# Fitting a minibinder to a DUF3368 protein

Burying a greasy side chain is usually favorable, but burying a charge without a partner is costly. This site on a bacterial DUF3368 domain-containing protein poses both problems, since its hydrophobic patches lie among acidic and basic residues. All structures here are models, and every outcome comes from a computed assessment of the interface, not from an affinity measurement.

Target sequence: MHKVVANSTPLIILSNIDKIEILKKLYGTIYIPSGVFEEVNFTGNFKSYDFIKVANIKNKEAKQFSPVSLHKGEIEVMILAKEINADLCIIDDYLARKHAKNLGLTVTGTLGVLIKAKEKKILKEVKPLLDKMLEKNFYIDRKLYSEVLEICGEK

Starting binder: SEEEMLQAIASYIAAFLQPEDPNYRKKNKKGEYPWGGKSPEEERAGVSPEEELEWLLIMVFVVYLLAKAELARRAAQ

Predicted complex (target, then binder):
């Protein structure tokens, strides 16, 4: 995996379950646009990680549009991903993922990251992390929770 | 050209209107599961028609900007 762009929600979730380092092990460097950095930095405890790099979008008109649009972070993720020819985008929001796929981008979410980390043997078990997400009030669909465990052989 | 930009926008809208595959176990072509924390059905149920339209309008403008930038890049070669 060569170039990966991430949105704020996956970073927040992984940080809250103390597993942000999975991203370094899976992907090396993670790129985030300034809109994502502003969101995660505002939440207070998001520290500068050596493998997370801020990369501003270059499109001048998009820079003017971005500050006034709803969904600034997600829009910047998609523009940045197109500009750098990203191999993967990490996005949890449904409409953002739908549009990213429609732009021809390859997309995963937080659950997909955990599954990949299990497949690469970076994680031994995914179930405790899913349970920690629920404890932290991050919603996981009941059917999808079961599917993740089945895929990972942890039922 | 302007025609290429309009074609990019038209193709984008057409693709966006296609039904989604609800198969939770289907990986994409890069071997990644493209899920958030909610099933497609649950995420869809939580999206108002107004929010969906707002997103589409924003993304049509984004597609326009991306196509314009690509044309400018080609002209500079």
């Amino acid at each position: 995996m060569h170039k990966v762009v991430a949105n704020s929600t996956p970073l927040i979730i992984l940080s809250n379950i103390d597993k942000i380092e999975i991203l370094k092990k899976l992907y090396g460097t993670i790129y985030i646009p300034s809109g994502v950095f502003e969101e995660v930095n505002f939440t207070g405890n998001f520290k500068s990680y050596d493998f997370i790099k801020v990369a501003n979008i270059k499109n001048k008109e998009a820079k003017q549009f971005s500050p006034v649009s709803l969904h600034k972070g997600e829009i910047e993720v998609m523009i940045l991903a197109k500009e750098i020819n990203a191999d993967l985008c990490i996005i949890d929001d449904y409409l953002a993922r739908k549009h990213a796929k429609n732009l021809g981008l390859t997309v995963t979410g937080t659950l997909g990251v955990l599954i990949k980390a299990k497949e690469k043997k970076i994680l031994k078990e995914v179930k405790p992390l899913l349970d920690k997400m629920l404890e932290k009030n991050f919603y996981i669909d009941r059917k999808l929770y079961s599917e993740v465990l089945e895929i990972c052989g942890e039922k | 050209s302007e025609e290429e930009m309009l074609q990019a926008i038209a193709s984008y809208i057409a693709a966006f209107l296609q039904p989604e595959d609800p198969n939770y176990r289907k990986k994409n072509k890069k071997g990644e599961y493209p899920w958030g924390g909610k099933s497609p059905e649950e995420e869809r149920a939580g999206v108002s028609p107004e929010e969906e339209l707002e997103w589409l309008l924003i993304m049509v403008f984004v597609v326009y900007l991306l196509a314009k930038a690509e044309l400018a890049r080609r002209a500079a070669q």

The 77-residue binder met the target mainly through its first and third helices and a long loop leading into its second. Each candidate was compared with its parent, the best design so far, and its changes were carried forward only if it became the new parent. Changes always refer to the binder.

## Candidate 1

Changing Lys27 to Gln and Ala69 to Ser left predicted binding essentially unchanged. In the loop, neutral glutamine gave up lysine's salt bridge to target Glu119, while position 69 in the third helix still only brushed target Asn59. The salt bridge therefore appeared dispensable.

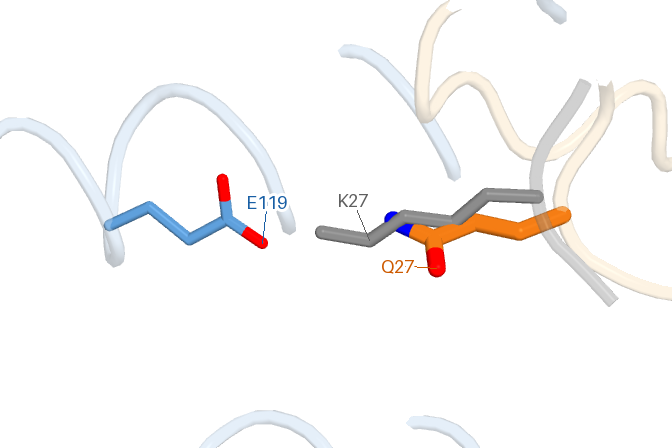
Lys27 to Gln near target Glu119, with the old side chain gray, the new one orange and target residues blue. Each close-up shows one of several predicted models, with close polar atoms joined by dashes; only those that persist from model to model count as bonds in the text.

## Candidate 2

Gly36 to His, Ser39 to Lys, Glu42 to Leu and Met59 to Gln produced a large predicted loss. No reliable bound arrangement emerged, so the new contacts are unknown. In the parent, Glu42 of the second helix hydrogen-bonded to target Tyr139, which a leucine side chain cannot do, and Met59 of the third lay against target Met78, His99 and Leu103. Enlarging loop residues 36 and 39 may also have caused crowding.

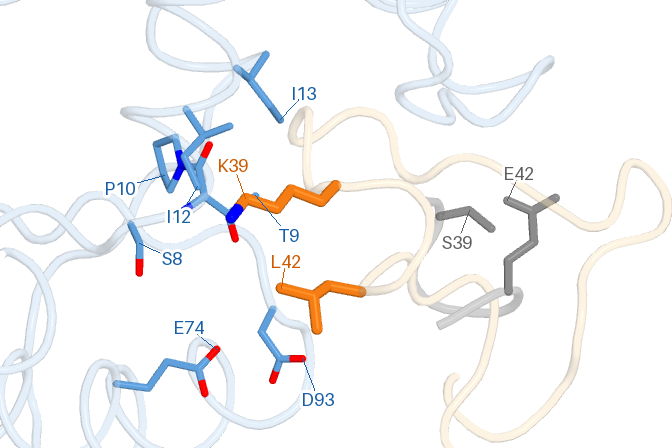
Glu42 to Leu and Ser39 to Lys, laid onto the parent's pose, with target Ile13, Glu74 and Asp93 among the residues drawn.

## Candidate 3

Glu32 to Ala, Tyr33 to Gly, Pro34 to Gly and Leu56 to Tyr were predicted to impair binding severely. The loop lost Glu32's salt bridge to target Lys116, Tyr33's contacts with target Ile115 and Ile151, and backbone hydrogen bonds to target Thr108 and Arg97. Adjacent glycines probably also made it floppier. Position 56, in the third helix, remained peripheral.

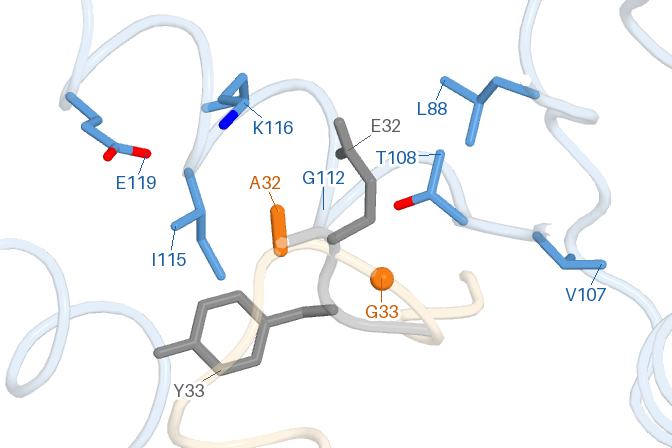
Tyr33 to Gly and Glu32 to Ala near target Leu88, Thr108, Ile115 and Lys116.

## Candidate 4

With Trp35 to Val, Glu43 to Tyr, Arg44 to Trp and Lys68 to Tyr, predicted binding fell sharply. The binder shifted, and Val35 met target Leu111 and Ile140 without the old backbone bond to target Gly109. Second-helix positions 43 and 44 left target Tyr94, and salt bridges from positions 43 and 68 to target Arg97 and Glu61, respectively, disappeared. With so much moving, no single change could be blamed.

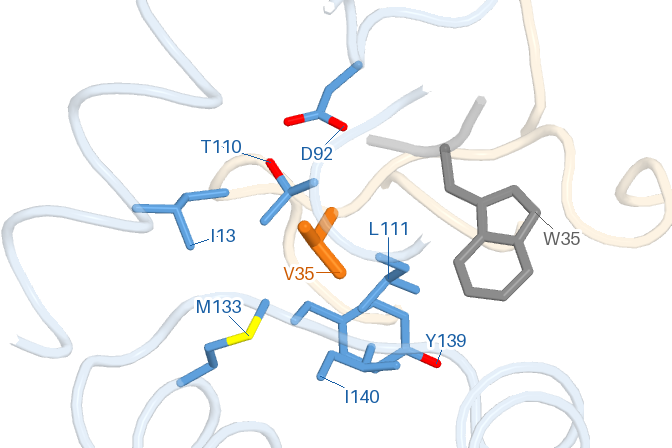
Trp35 to Val, with the parent laid onto the new pose, near target Ile13, Leu111 and Ile140.

## Candidate 5

Asn28 to Asp and Gly37 to Leu, both in the loop, were predicted to improve binding. Leucine reached target Asp92 and Leu111 while keeping glycine's backbone hydrogen bond to target Asp141. Asp28 lost asparagine's bond to the backbone of target Val107. The added contact may have helped, but neither change was tested alone. This candidate became the parent.

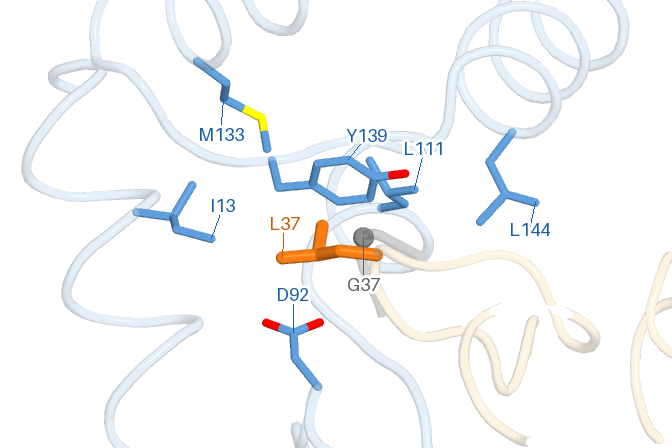
Gly37 to Leu among target Ile13, Asp92 and Leu111.

## Candidate 6

Pro22 to Tyr, Pro34 to Asp, Trp35 to Val and Ala67 to Val brought a predicted gain. Where proline had offered a backbone hydrogen bond to target Arg97, Asp34 formed salt bridges with both Arg97 and Lys101, plausibly suiting this basic patch. Val35 held the backbone bond to target Gly109 and nestled against target Leu111 and Leu144, so tryptophan's bulk was evidently unnecessary here. Tyr22 only grazed the target, and Val67 made no lasting contact. All four changes passed into the new parent, their individual contributions unresolved.

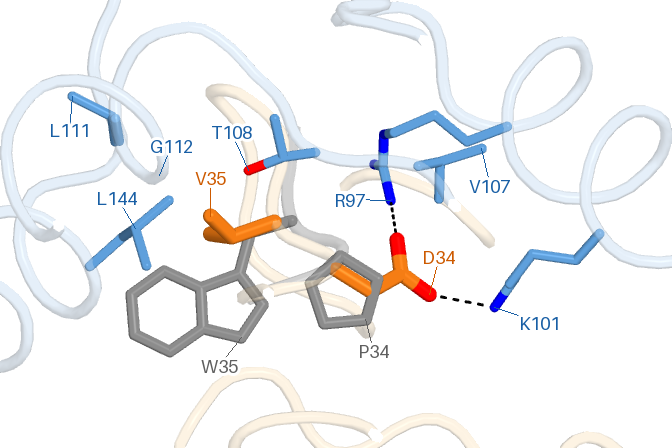
Trp35 to Val and Pro34 to Asp near target Arg97, Lys101, Leu111 and Leu144.

## Candidate 7

Predicted binding was reduced by Met59 to Val and Ala69 to Thr, both in the third helix. Valine still touched target His99 and Leu103 but no longer reached Met78. Thr69 gained a hydrogen bond to target Asn59. The shorter side chain at 59, whose branching also suits helices poorly, was the likelier cause.

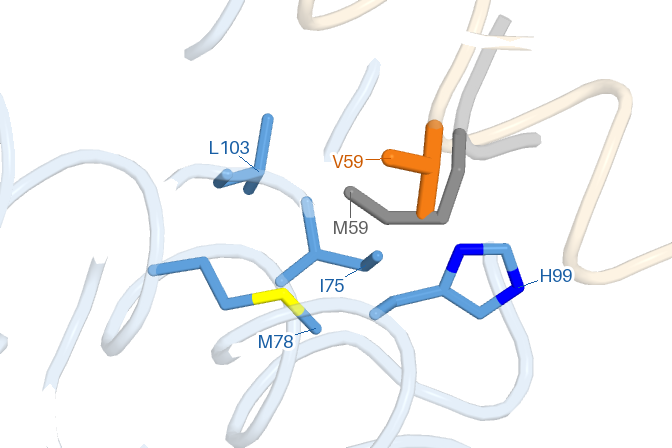
Met59 to Val facing target Met78, His99 and Leu103.

## Candidate 8

Ala15 to Arg, Phe16 to Ile, Ile58 to Val and Val62 to Ala made no appreciable difference to predicted binding. In the first helix, Arg15 hydrogen-bonded to target Asn102, and Ile16 retained contact with target Lys98 and His99. In the third, Val58 stayed against target Phe65 and Ile75, but Ala62 lost target Ile75 and Ile79. Gains and losses may have cancelled.

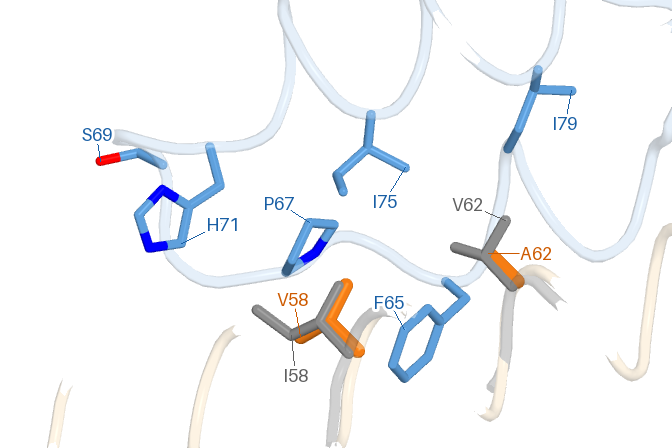
Ile58 to Val and Val62 to Ala beside target Phe65, Ile75 and Ile79.

## Candidate 9

Lys30 to Asn, Val35 to Ile, Leu37 to Ser and Ile58 to Thr left predicted binding about level. Asn30 hydrogen-bonded to target Thr106, Ile35 kept valine's contacts and added a backbone bond to target Gly112, and Thr58 remained against target Phe65. Ser37 lost leucine's close fit and its backbone bond to target Asp141, suggesting that these were either modest contributors or compensated for.

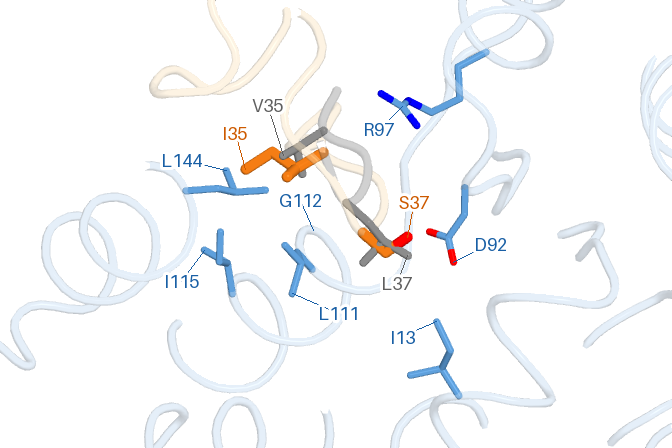
Val35 to Ile and Leu37 to Ser near target Ile13, Leu111, Gly112 and Leu144.

## Candidate 10

After Tyr24 to His, Arg25 to Lys, Tyr33 to His and Leu65 to Glu, predicted binding was much the same. His24 hydrogen-bonded to target Glu147, while position 25 lost its salt bridges to target Glu147 and Glu150. His33 lost the bond to target Glu119 but preserved the Thr108, Ile115 and Ile151 contacts, so a smaller ring seemed sufficient. Glu65 brought a like charge near target Glu61, perhaps offset by a backbone bond with target Asn59.

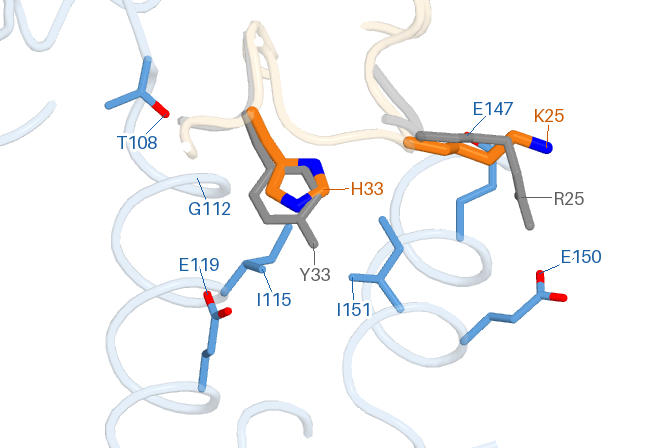
Tyr33 to His and Arg25 to Lys near target Ile115, Glu119, Glu147 and Glu150.

## Candidate 11

Tyr24 to Ile and Trp55 to Val were neutral for predicted binding. Ile24 added target Ile151 to its contacts. In the third helix, Val55 kept target His71 and Leu95 but gave up Glu74, Met78, Ala96 and His99. The contacts do not readily explain why losing so much cost so little.

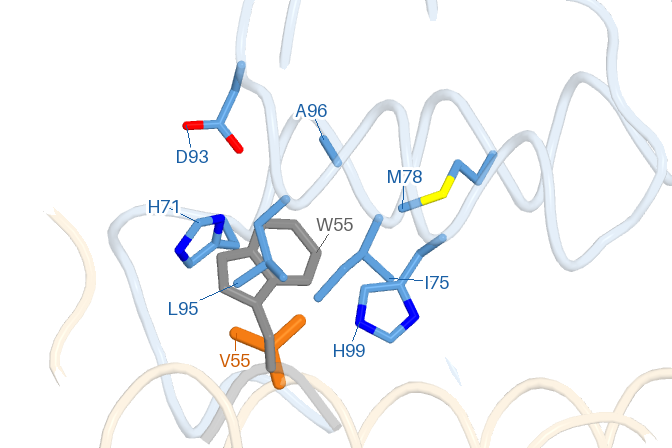
Trp55 to Val near target His71, Met78, Leu95 and His99.

## Candidate 12

Predicted binding held steady with Leu37 to Ile and Ile58 to Thr. Ile37 kept only target Ile13 as a close partner, while binder residues 35 and 36 gained backbone bonds to target Gly112 and Leu111, possibly compensating. Thr58 retained target Phe65 and Ile75 and added His71, again suggesting tolerance for a small, branched side chain.

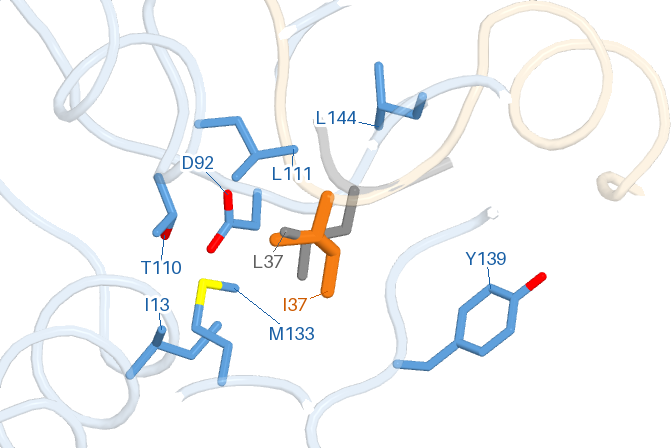
Leu37 to Ile near target Ile13, Asp92 and Leu111.

## Candidate 13

Tyr12 to Phe and Ser39 to Thr left predicted binding effectively unchanged. The first-helix ring still rested against target His99, Asn102 and Leu103, although the hydrogen bonds to His99 and Asn102 disappeared. Its shape probably mattered more than its hydroxyl. Thr39 stayed beside target Asp141 and also reached Lys143.

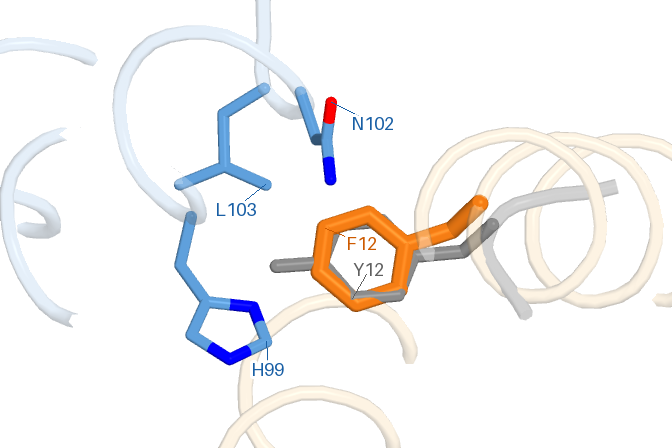
Tyr12 to Phe against target His99, Asn102 and Leu103.

## Candidate 14

Tyr12 to Thr, Asp28 to Met, Gly36 to Trp and Leu37 to Tyr gave a large predicted loss. Thr12 lost all of the ring's contacts, and Met28 found no steady partner. Trp36 and Tyr37 both hydrogen-bonded with target Asp92, and Tyr37 reached target Met133 and Phe138, but binder Glu20 and Lys27 lost polar links. The missing ring at 12 and crowding in the loop were both plausible causes.

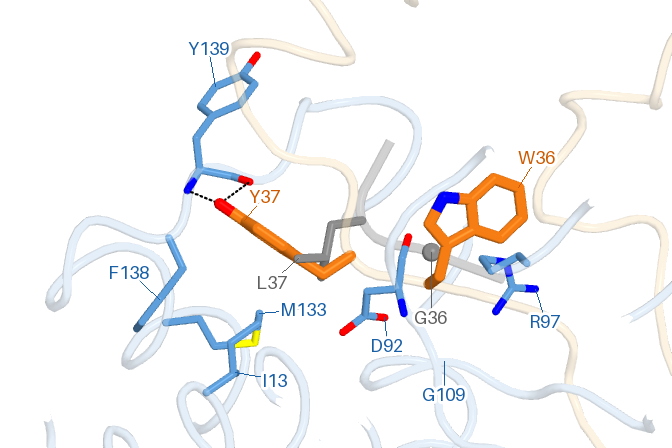
Leu37 to Tyr and Gly36 to Trp near target Asp92, Arg97, Met133 and Phe138.

## Candidate 15

Glu32 to Arg and Leu66 to Trp were predicted to impair binding greatly. Arg32 kept target Leu88 and bonded to the backbone of target Asp87, but left Thr106. Neighboring binder residues Gly31 and Tyr33 lost bonds to target Lys116 and Glu119. A positive charge near Lys116 may have unsettled the loop. Alternatively, Trp66, which added target Leu103 to its Lys82 contact, may have crowded the third helix.

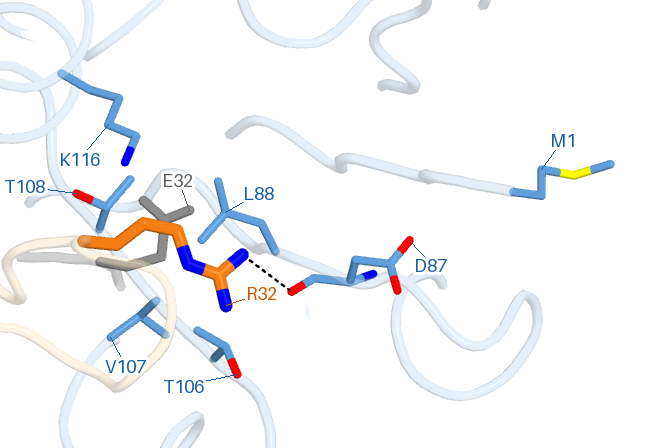
Glu32 to Arg near target Asp87, Leu88, Thr106 and Lys116.

## Candidate 16

With Leu37 to Arg and Phe61 to Tyr, predicted binding was about the same. Arginine preserved leucine's contacts and added a salt bridge to target Asp92 and a bond to the backbone of target Tyr139. These may only have repaid the cost of removing its charge from water. Tyr61 stayed against target Phe65.

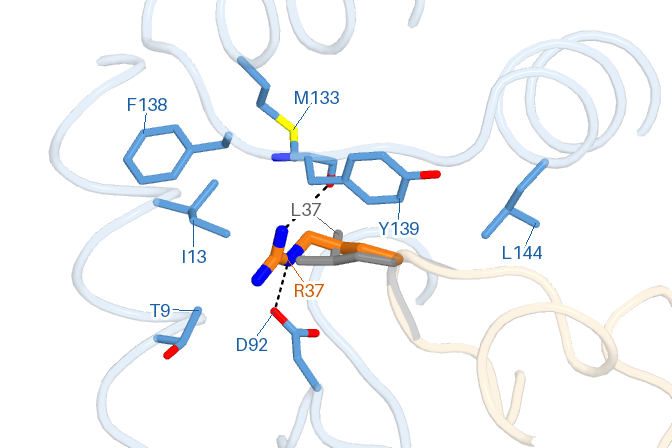
Leu37 to Arg near target Ile13, Asp92 and Tyr139.

## Candidate 17

Val35 to Arg and Leu56 to Phe led to a predicted loss. Arg35 retained the backbone bond to target Gly109 and contact with Leu111, but lost Leu144 and gained no salt bridge. Since position 56 still only skimmed target His99, an unpaired charge in a hydrophobic patch was the likelier explanation.

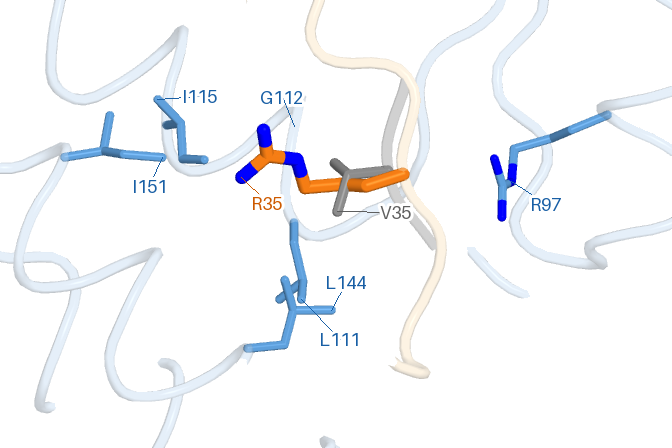
Val35 to Arg among target Arg97, Leu111, Ile115 and Leu144.

## What the predictions favor

Candidate 6 was the best overall, with a confidently modelled interface and far better predicted binding than the start. It carried Tyr22, Asp28, Asp34, Val35, Leu37 and Val67.

Final binder: SEEEMLQAIASYIAAFLQPEDYNYRKKDKKGEYDVGLKSPEEERAGVSPEEELEWLLIMVFVVYLLVKAELARRAAQ

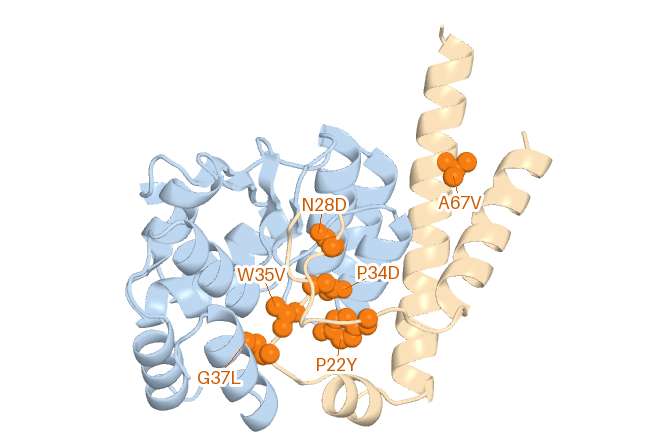
The final complex, with the target pale blue, the binder pale orange and side chains that differ from the start shown as orange spheres.

Because changes came in groups, these preferences are inferences. In the binder's loop, the predictions favor an acid at 34 facing target Arg97 and Lys101, a hydrophobic residue at 35 against target Leu111 and Leu144, and a ring at 33 beside target Ile115 and Ile151. Leucine served at 37, though serine, isoleucine and arginine were tolerated. In the helices, they favor an aromatic ring at 12 and methionine at 59, both facing target His99 and Leu103. Binder positions 24, 55 and 58 accepted smaller side chains.

The predictions argue for keeping binder Glu32, Gly36, Glu42 and Glu43, which were replaced only in candidates with large losses. They argue against stripping the loop down to glycines, crowding position 36, or placing arginine at 32 or 35.